The target was UPF0178 protein SAMN05421737_10767 from Shouchella.

Target sequence: MGTKRNQIVYVDADSCPVKEEIISLCETYECDVVFVCSYAHDLNAPAHIKIVQVDCHKEAVDLYILAAVKETDVCVTQDYGLASLLLMKGVYVVSPRGHRYDEKTMDEMLQSRYLSQKERRSGKKVRGGPKKFTAIERDRFKQNLASLLDGE

Starting minibinder sequence: QSKAEKKFDKILAKVYDEWIDLLFEKRKGKKSGDDDSEDFKKKIRKRIEKMLKEFRKVFDEAEEDGGHDDDELKFFEDSFEEVAEIILR

This is the structural model for those sequences.
Amino acid sequence: MGTKRNQIVYVDADSCPVKEEIISLCETYECDVVFVCSYAHDLNAPAHIKIVQVDCHKEAVDLYILAAVKETDVCVTQDYGLASLLLMKGVYVVSPRGHRYDEKTMDEMLQSRYLSQKERRSGKKVRGGPKKFTAIERDRFKQNLASLLDGE
Amino acid sequence: QSKAEKKFDKILAKVYDEWIDLLFEKRKGKKSGDDDSEDFKKKIRKRIEKMLKEFRKVFDEAEEDGGHDDDELKFFEDSFEEVAEIILR
């Protein structure tokens, strides 16, 4: 076990459906956890879990995480913009739906964001709401985060 | 919600979106062969400087309304400078 600095898992907590899984895995792997949110009233967490409530602005959550992370830390987020910036800092990034972000994924995410903005300006069709979060996605998240935390 | 607060919310979102667009443009520019890194970096620096000046002006107006302080301004400006360094890397 390392003695200099524990790996920290930062969580974009406003929209994270896997908080219990993160807490459990970080206890198993002896990693610190920081939940960052713009609203604290929805969070139920054990007393040893650090919760940081930032300004009401959603961008402040992202900027806090970006400023706080160190290389080798982990972030859990669905935000492609934040994920892209974190990858540039050498931080490991996992979505709550279980996929791990990497350089190839970053290029795809940035292109998708550009095309989506172009589609909205053209008045194209409105998609339906977000897909339900599934048990398969929860299991994939647990496996991928565990694999990441287990790395030597 | 005052007019100054609404302007602050809008400029904060605008700065964040501009940075992500700049990251996309930088990565696309590498592929398109117009990646003379000094000229490209100079152009990006100018866009960042213009945006930060606009942010500061809007922040100062919102601070006069009493909702913000200098510690918050330092947080945002330091964060924006760090993002700029990431983009220009």

All structures and binding effects here were computed rather than measured, and could be mistaken.

## Candidate 1: F24Y+V83M

In the starting binder, F24 on helix 1 lay against target L110, Q111 and Y114, and V83 on helix 3 against target L85. As a result of these mutations, predicted affinity increased, and this became the template, the design carried forward. Y24 kept the same partners, while M83 also reached target L63 and L66. The longer side chain may have filled that hydrophobic patch better, though neither mutation was tried alone.

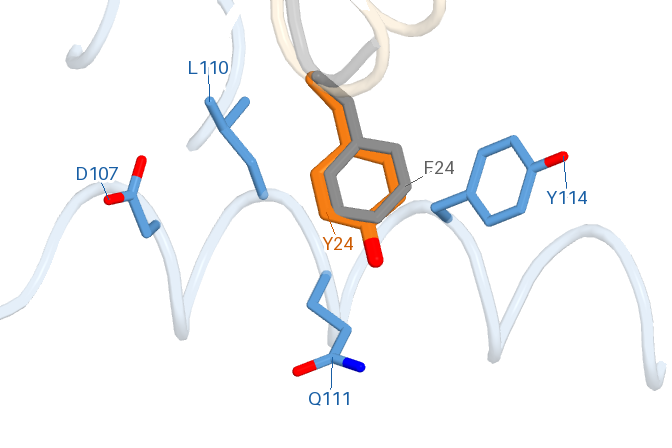
F24Y beside target L110, Q111 and Y114, with the old side chain gray, the new one orange and target residues blue. The close-ups each come from a single predicted structure, whose polar contacts are dashed; the text follows the consensus of the predictions, so the two can differ.

## Candidate 2: K31I+R89W

Binder K31 had no stable target contact, and the terminal R89 only grazed target M88. In the model, the pair appeared to leave the binder worse at binding. Neither new residue engaged the target, and binder F76 and M83 lost target A60 and L63, respectively. Two charges had apparently been traded for unused hydrophobic surface.

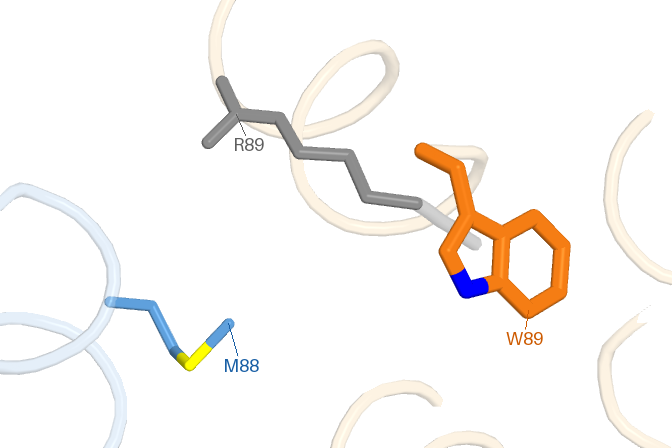
R89W near target M88.

## Candidate 3: D9E+I20L+R89G

Binder D9 hydrogen-bonded to target H57, I20 sat against target G81, L85 and R113, and R89 brushed target M88. With these mutations in place, the binder was predicted to bind worse. E9 touched H57 without the hydrogen bond, L20 kept isoleucine's partners, and G89 had none. Helix 3 lost some packing on target L63, which may have contributed.

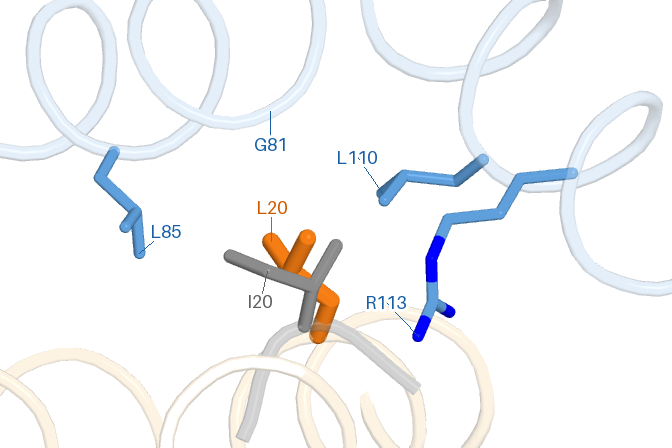
I20L among target G81, L85 and R113.

## Candidate 4: I20T+M83A

Both binder residues covered target L85, with I20 also meeting target G81 and R113, and M83 target L63 and L66. Frankly, the prediction looked like a large step backward. T20 retained only R113, adding a hydrogen bond, and A83 hardly reached L85. One polar contact probably could not repay the lost hydrophobic burial.

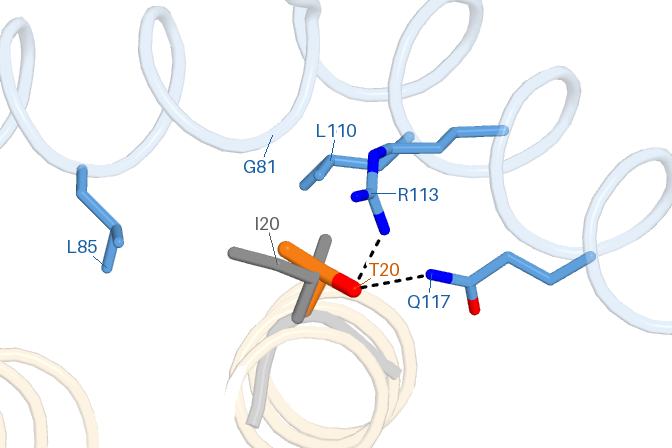
I20T with target G81, L85 and R113.

## Candidate 5: R27K+F80I

Binder R27 leaned on target M106 and formed a salt bridge with target D107, while F80 touched target L63. The mutations weakened predicted binding. K27 kept the bridge and met target L110, but I80 left the interface, and binder F75, S79 and M83 also lost L63. Looser helix 3 packing seemed a likely cause.

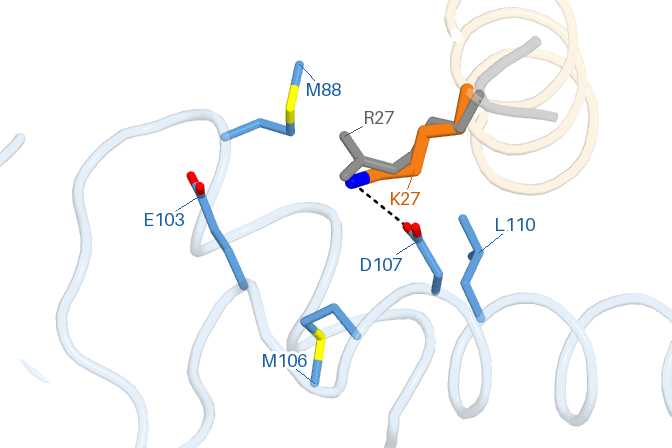
R27K beside target M106, D107 and L110.

## Candidate 6: D9S+A13Q+R27Y

Binder D9 hydrogen-bonded to target H57, A13 grazed target E59, and R27 engaged target M106 and D107. With these changes, computed affinity fell sharply. S9 kept the hydrogen bond, Q13 rested against E59, and Y27 lay on target M106 and L110. The salt bridge to D107 was gone, but the contacts did not clearly account for so large a drop.

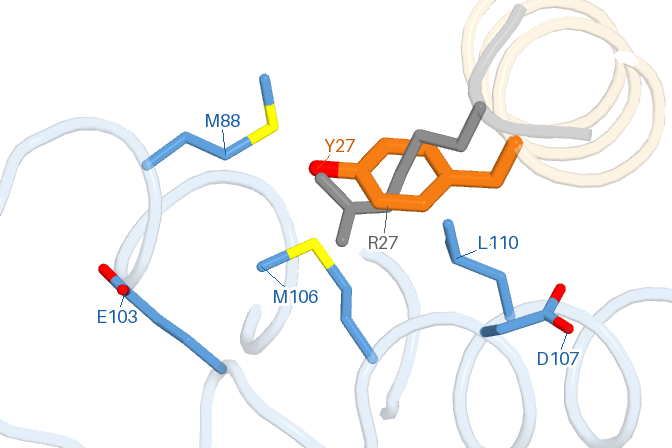
R27Y near target M106, D107 and L110.

## Candidate 7: Y24T+E77R

Binder Y24 covered target L110, Q111 and Y114, while E77 had no lasting partner. In the model, the pair appeared to improve binding, and it became the template. T24 only skimmed L110, and R77 made no stable contact. The pose shifted, moving binder L12 from target H57 to L63. Removing the ring may have let the binder settle differently, though the charge reversal could also have mattered.

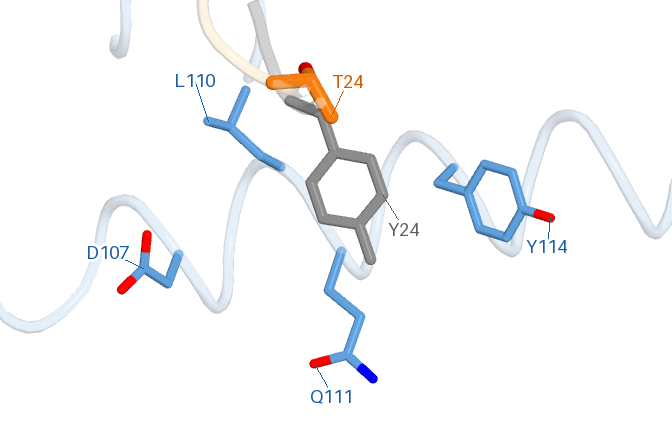
Y24T facing target L110, Q111 and Y114.

## Candidate 8: I44L+F75H

Binder I44, on helix 2, was outside the interface, whereas F75 lay across target Y64, A67 and A68. With both mutations in place, expected binding was far worse. L44 stayed off the target, and H75 scarcely met A67. Histidine was probably too small and polar for this patch, although L44 might have disturbed the binder's own packing.

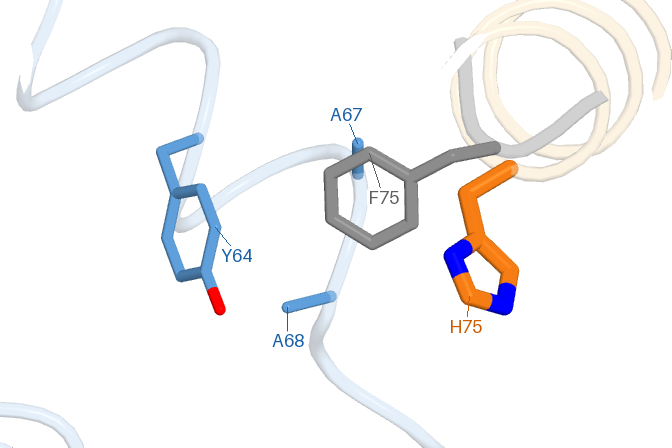
F75H beside target Y64, A67 and A68.

## Candidate 9: F8Y+A13T+D17N

Binder F8 now lacked a stable contact, A13 brushed target K58 and L63, and D17 sat near the like-charged target E59. The modelled mutant looked like an improvement and became the template. N17 hydrogen-bonded to target R113, T13 grazed E59 and L63, and Y8 remained unengaged. Replacing an acid with a neutral amide plausibly relieved repulsion, though its share was not isolated.

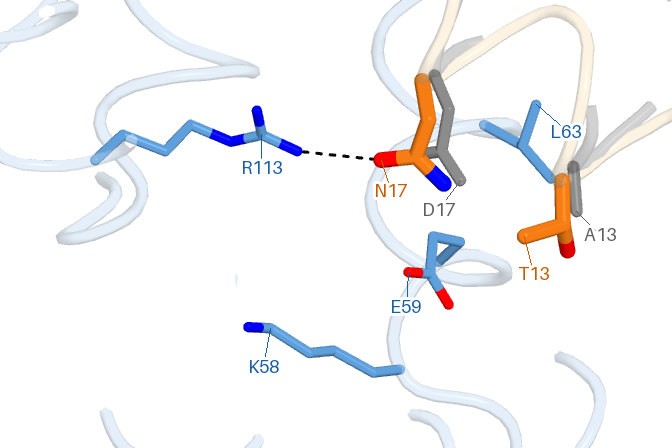
D17N and A13T with target K58, E59, L63 and R113.

## Candidate 10: L23V+R27I

Binder L23 touched target S84, M88 and L110, while R27 lay on target M106 and bridged to E103 and D107. The mutations left predicted binding about as it was, and the template stayed. V23 exchanged L110 for target L85, I27 merely rested on D107, and binder N17, I20 and D21 lost target R113. Gains elsewhere, including a hydrogen bond from binder T13 to target E59, may have compensated.

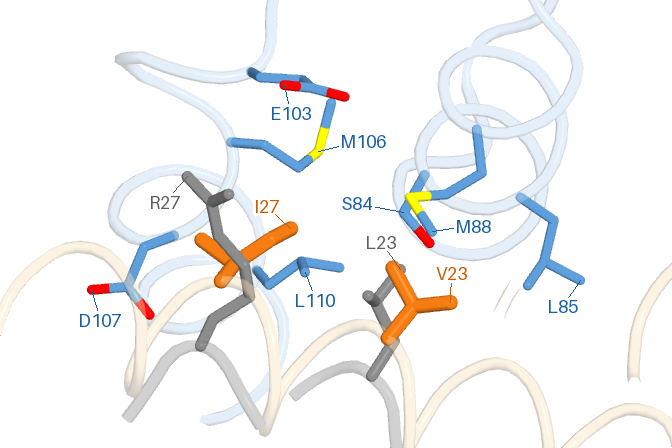
L23V and R27I near target S84, M88, E103 and D107.

## Candidate 11: F75I+E82Y

Binder F75 spanned target Y64, A67 and A68, and E82 formed a salt bridge with target K89. As a result of the mutations, predicted affinity decreased. I75 held only A67, and Y82 just brushed target M88. Reduced nonpolar coverage and the missing charge pair were both plausible costs.

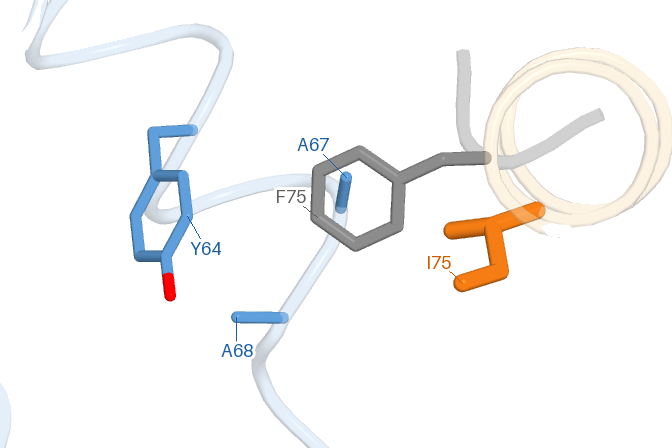
F75I facing target Y64, A67 and A68.

## Candidate 12: F75H+F76I

Binder F75 covered target Y64, A67 and A68, with F76 alongside on target L63 and A67. In the model, this pair appeared to leave the binder far worse at binding. H75 hydrogen-bonded to the A67 backbone, and I76 hardly reached that residue. The new bond apparently could not replace the packing of both phenyl rings.

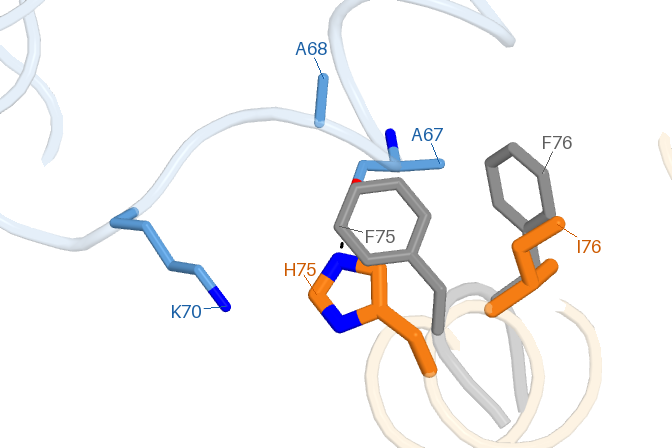
F75H and F76I near target A67, A68 and K70, with the old binder laid onto the new pose.

## Candidate 13: N17Q+F76I+F80H

Binder N17 hydrogen-bonded to target R113, F76 touched target L63 and A67, and F80 shared L63. With all three mutated, predicted binding was much poorer. Q17 had no stable partner, while I76 and H80 only skimmed A67 and L63, respectively. Thinner hydrophobic packing probably contributed, perhaps along with the lost hydrogen bond.

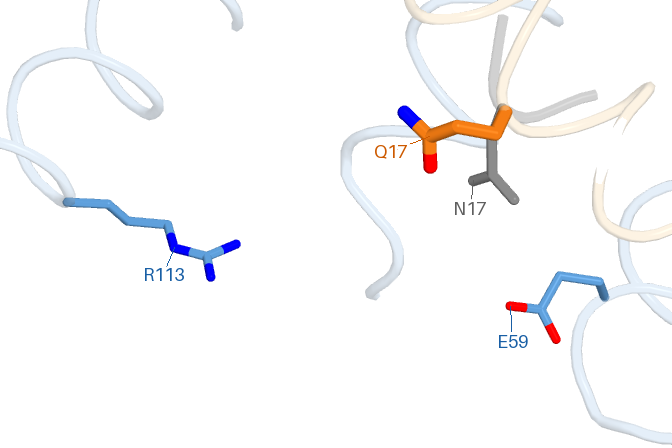
N17Q beside target E59 and R113.

## Candidate 14: D21H+M83K

Binder D21 formed a salt bridge with target R113, and M83 lay against target L85 and K89. The prediction looked like a major setback. No reliable pose emerged, so the new contacts were unknown. Lysine might have been unwelcome between a hydrophobic leucine and another positive charge, while histidine removed the acid facing R113.

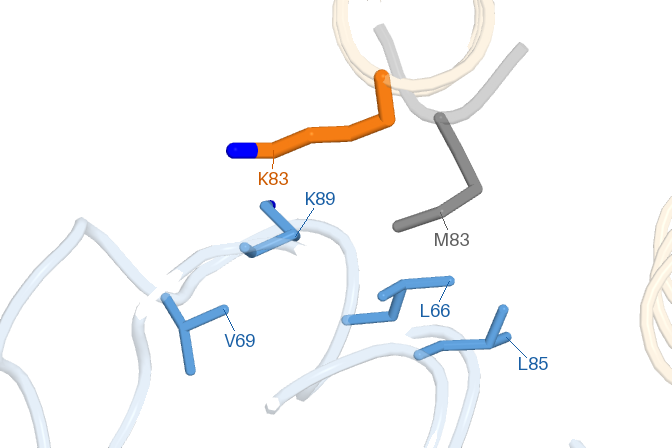
M83K near target L66, L85 and K89, with the variant laid onto the template's pose.

## Candidate 15: Y16D+F75K

Binder Y16 nestled among target E59, D62, L63, L66 and L85, hydrogen-bonding to D62 and the target L82 backbone. F75 covered target Y64, A67 and A68. The mutations greatly weakened computed binding, and the binder could not be placed with confidence. Both swaps put charges where rings had packed, and the target's nearby acids would probably repel D16.

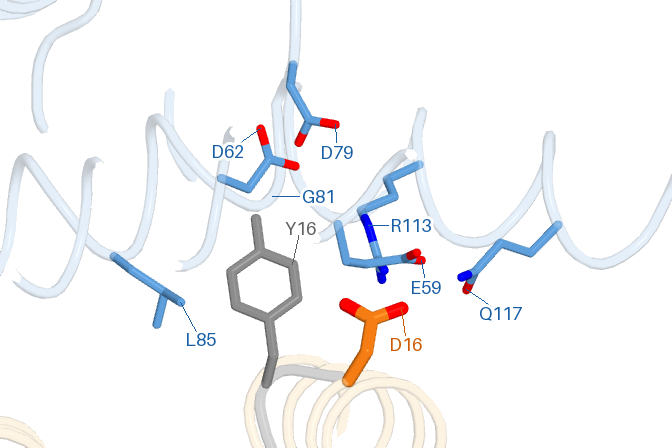
Y16D near target E59, D62 and L85, with the variant laid onto the template's pose.

## Candidate 16: N17S+F75Y

Binder N17 reached target R113, and F75 rested on target Y64, A67 and A68. After these mutations, predicted affinity dropped steeply. S17 made no lasting contact, and binder D21 lost its bridge to R113. Y75 hydrogen-bonded to the A67 and A68 backbones but gave up Y64, as histidine and isoleucine had, suggesting that this contact mattered.

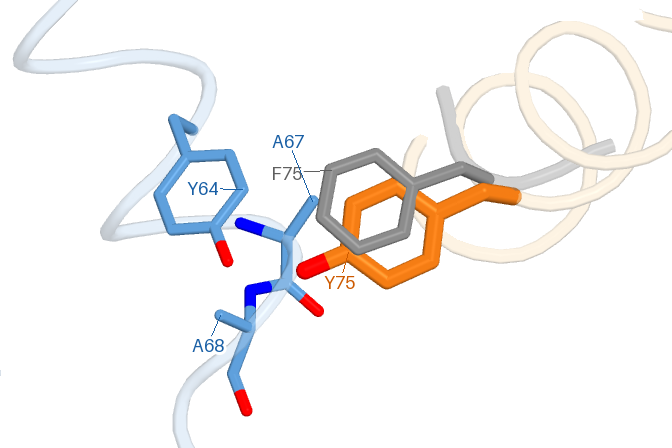
F75Y with target Y64, A67 and A68.

## Candidate 17: I20S+L23H

Binder I20 met target G81, L85 and R113, and L23 met target S84, M88 and L110. In the model, binding appeared far worse. H23 hydrogen-bonded to S84 and kept M88, but S20 only grazed L85, and the polar links to R113 disappeared. As with threonine, a small polar residue at binder position 20 probably buried too little surface.

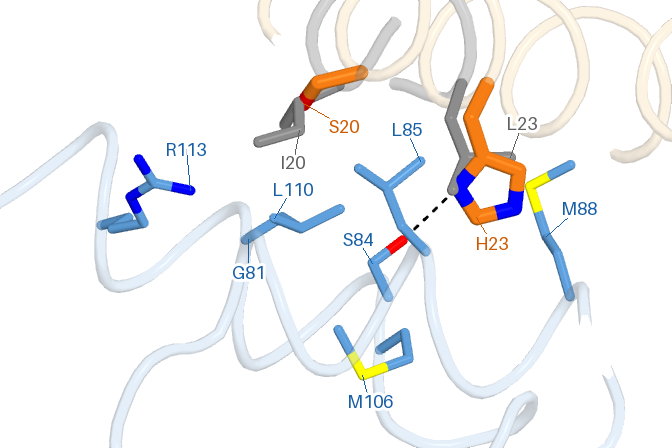
L23H and I20S among target G81, S84, L85, M88 and R113.

## Candidate 18: L12W+D21P

Binder L12 touched target L63, and D21 paired with target R113. With these mutations in place, the binder was expected to bind far worse. W12 still met L63, but P21 had no partner, and binder N17 and I20 lost R113 too. Proline, lacking a backbone amide hydrogen, may have distorted helix 1.

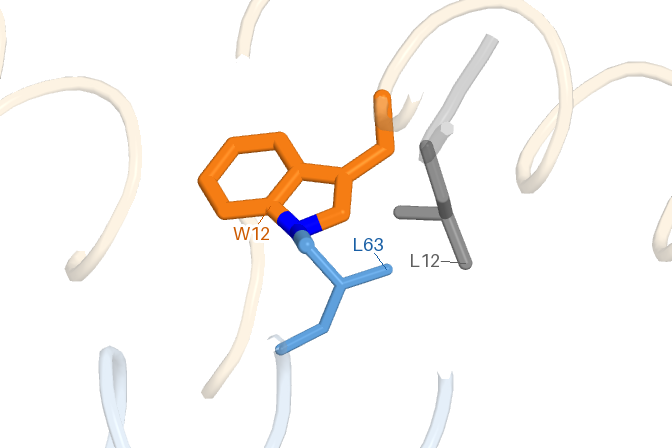
L12W beside target L63.

## What the target wants

The best design was candidate 9, carrying F8Y+A13T+D17N+F24T+E77R+V83M relative to the start. It was predicted to bind far better than the starting binder, with a confidently modelled interface.

Final sequence: QSKAEKKYDKILTKVYNEWIDLLTEKRKGKKSGDDDSEDFKKKIRKRIEKMLKEFRKVFDEAEEDGGHDDDELKFFRDSFEEMAEIILR

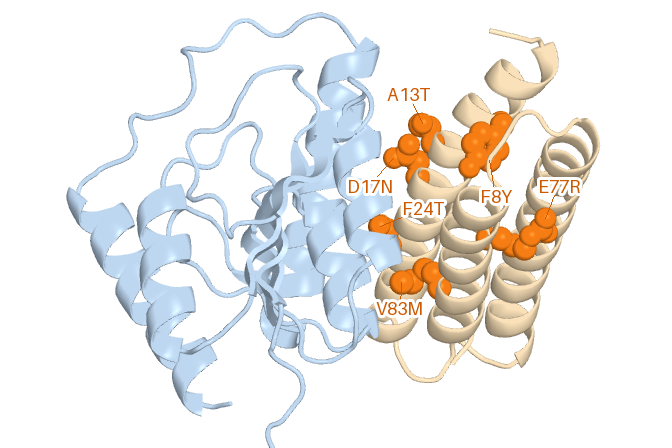
The final complex, with the target pale blue, the binder pale orange and side chains that differ from the start as orange spheres.

The predictions favored a hydrophobic face on binder helices 1 and 3, covering target L63, A67, L85 and M88. On helix 1, that meant tyrosine at 16, combining packing with hydrogen bonds, isoleucine at 20, and an aliphatic residue at 23. On helix 3, it meant phenylalanines at 75, 76 and 80 and a long nonpolar side chain at 83, supported by I86. Binder position 24 did not need a ring.

Around that face, the favored design placed a neutral N17 and an acidic D21 by target R113, R27 by target E103 and D107, and E82 by target K89. Some of these links seemed negotiable, since candidate 10 lost several with little predicted change.

The predictions disfavored shrinking the central hydrophobic residues or making them polar or charged, even when a hydrogen bond was gained. They also argued against proline within helix 1 and hydrophobic residues with nothing to touch. Because mutations always came in groups, each single-position preference remained an inference.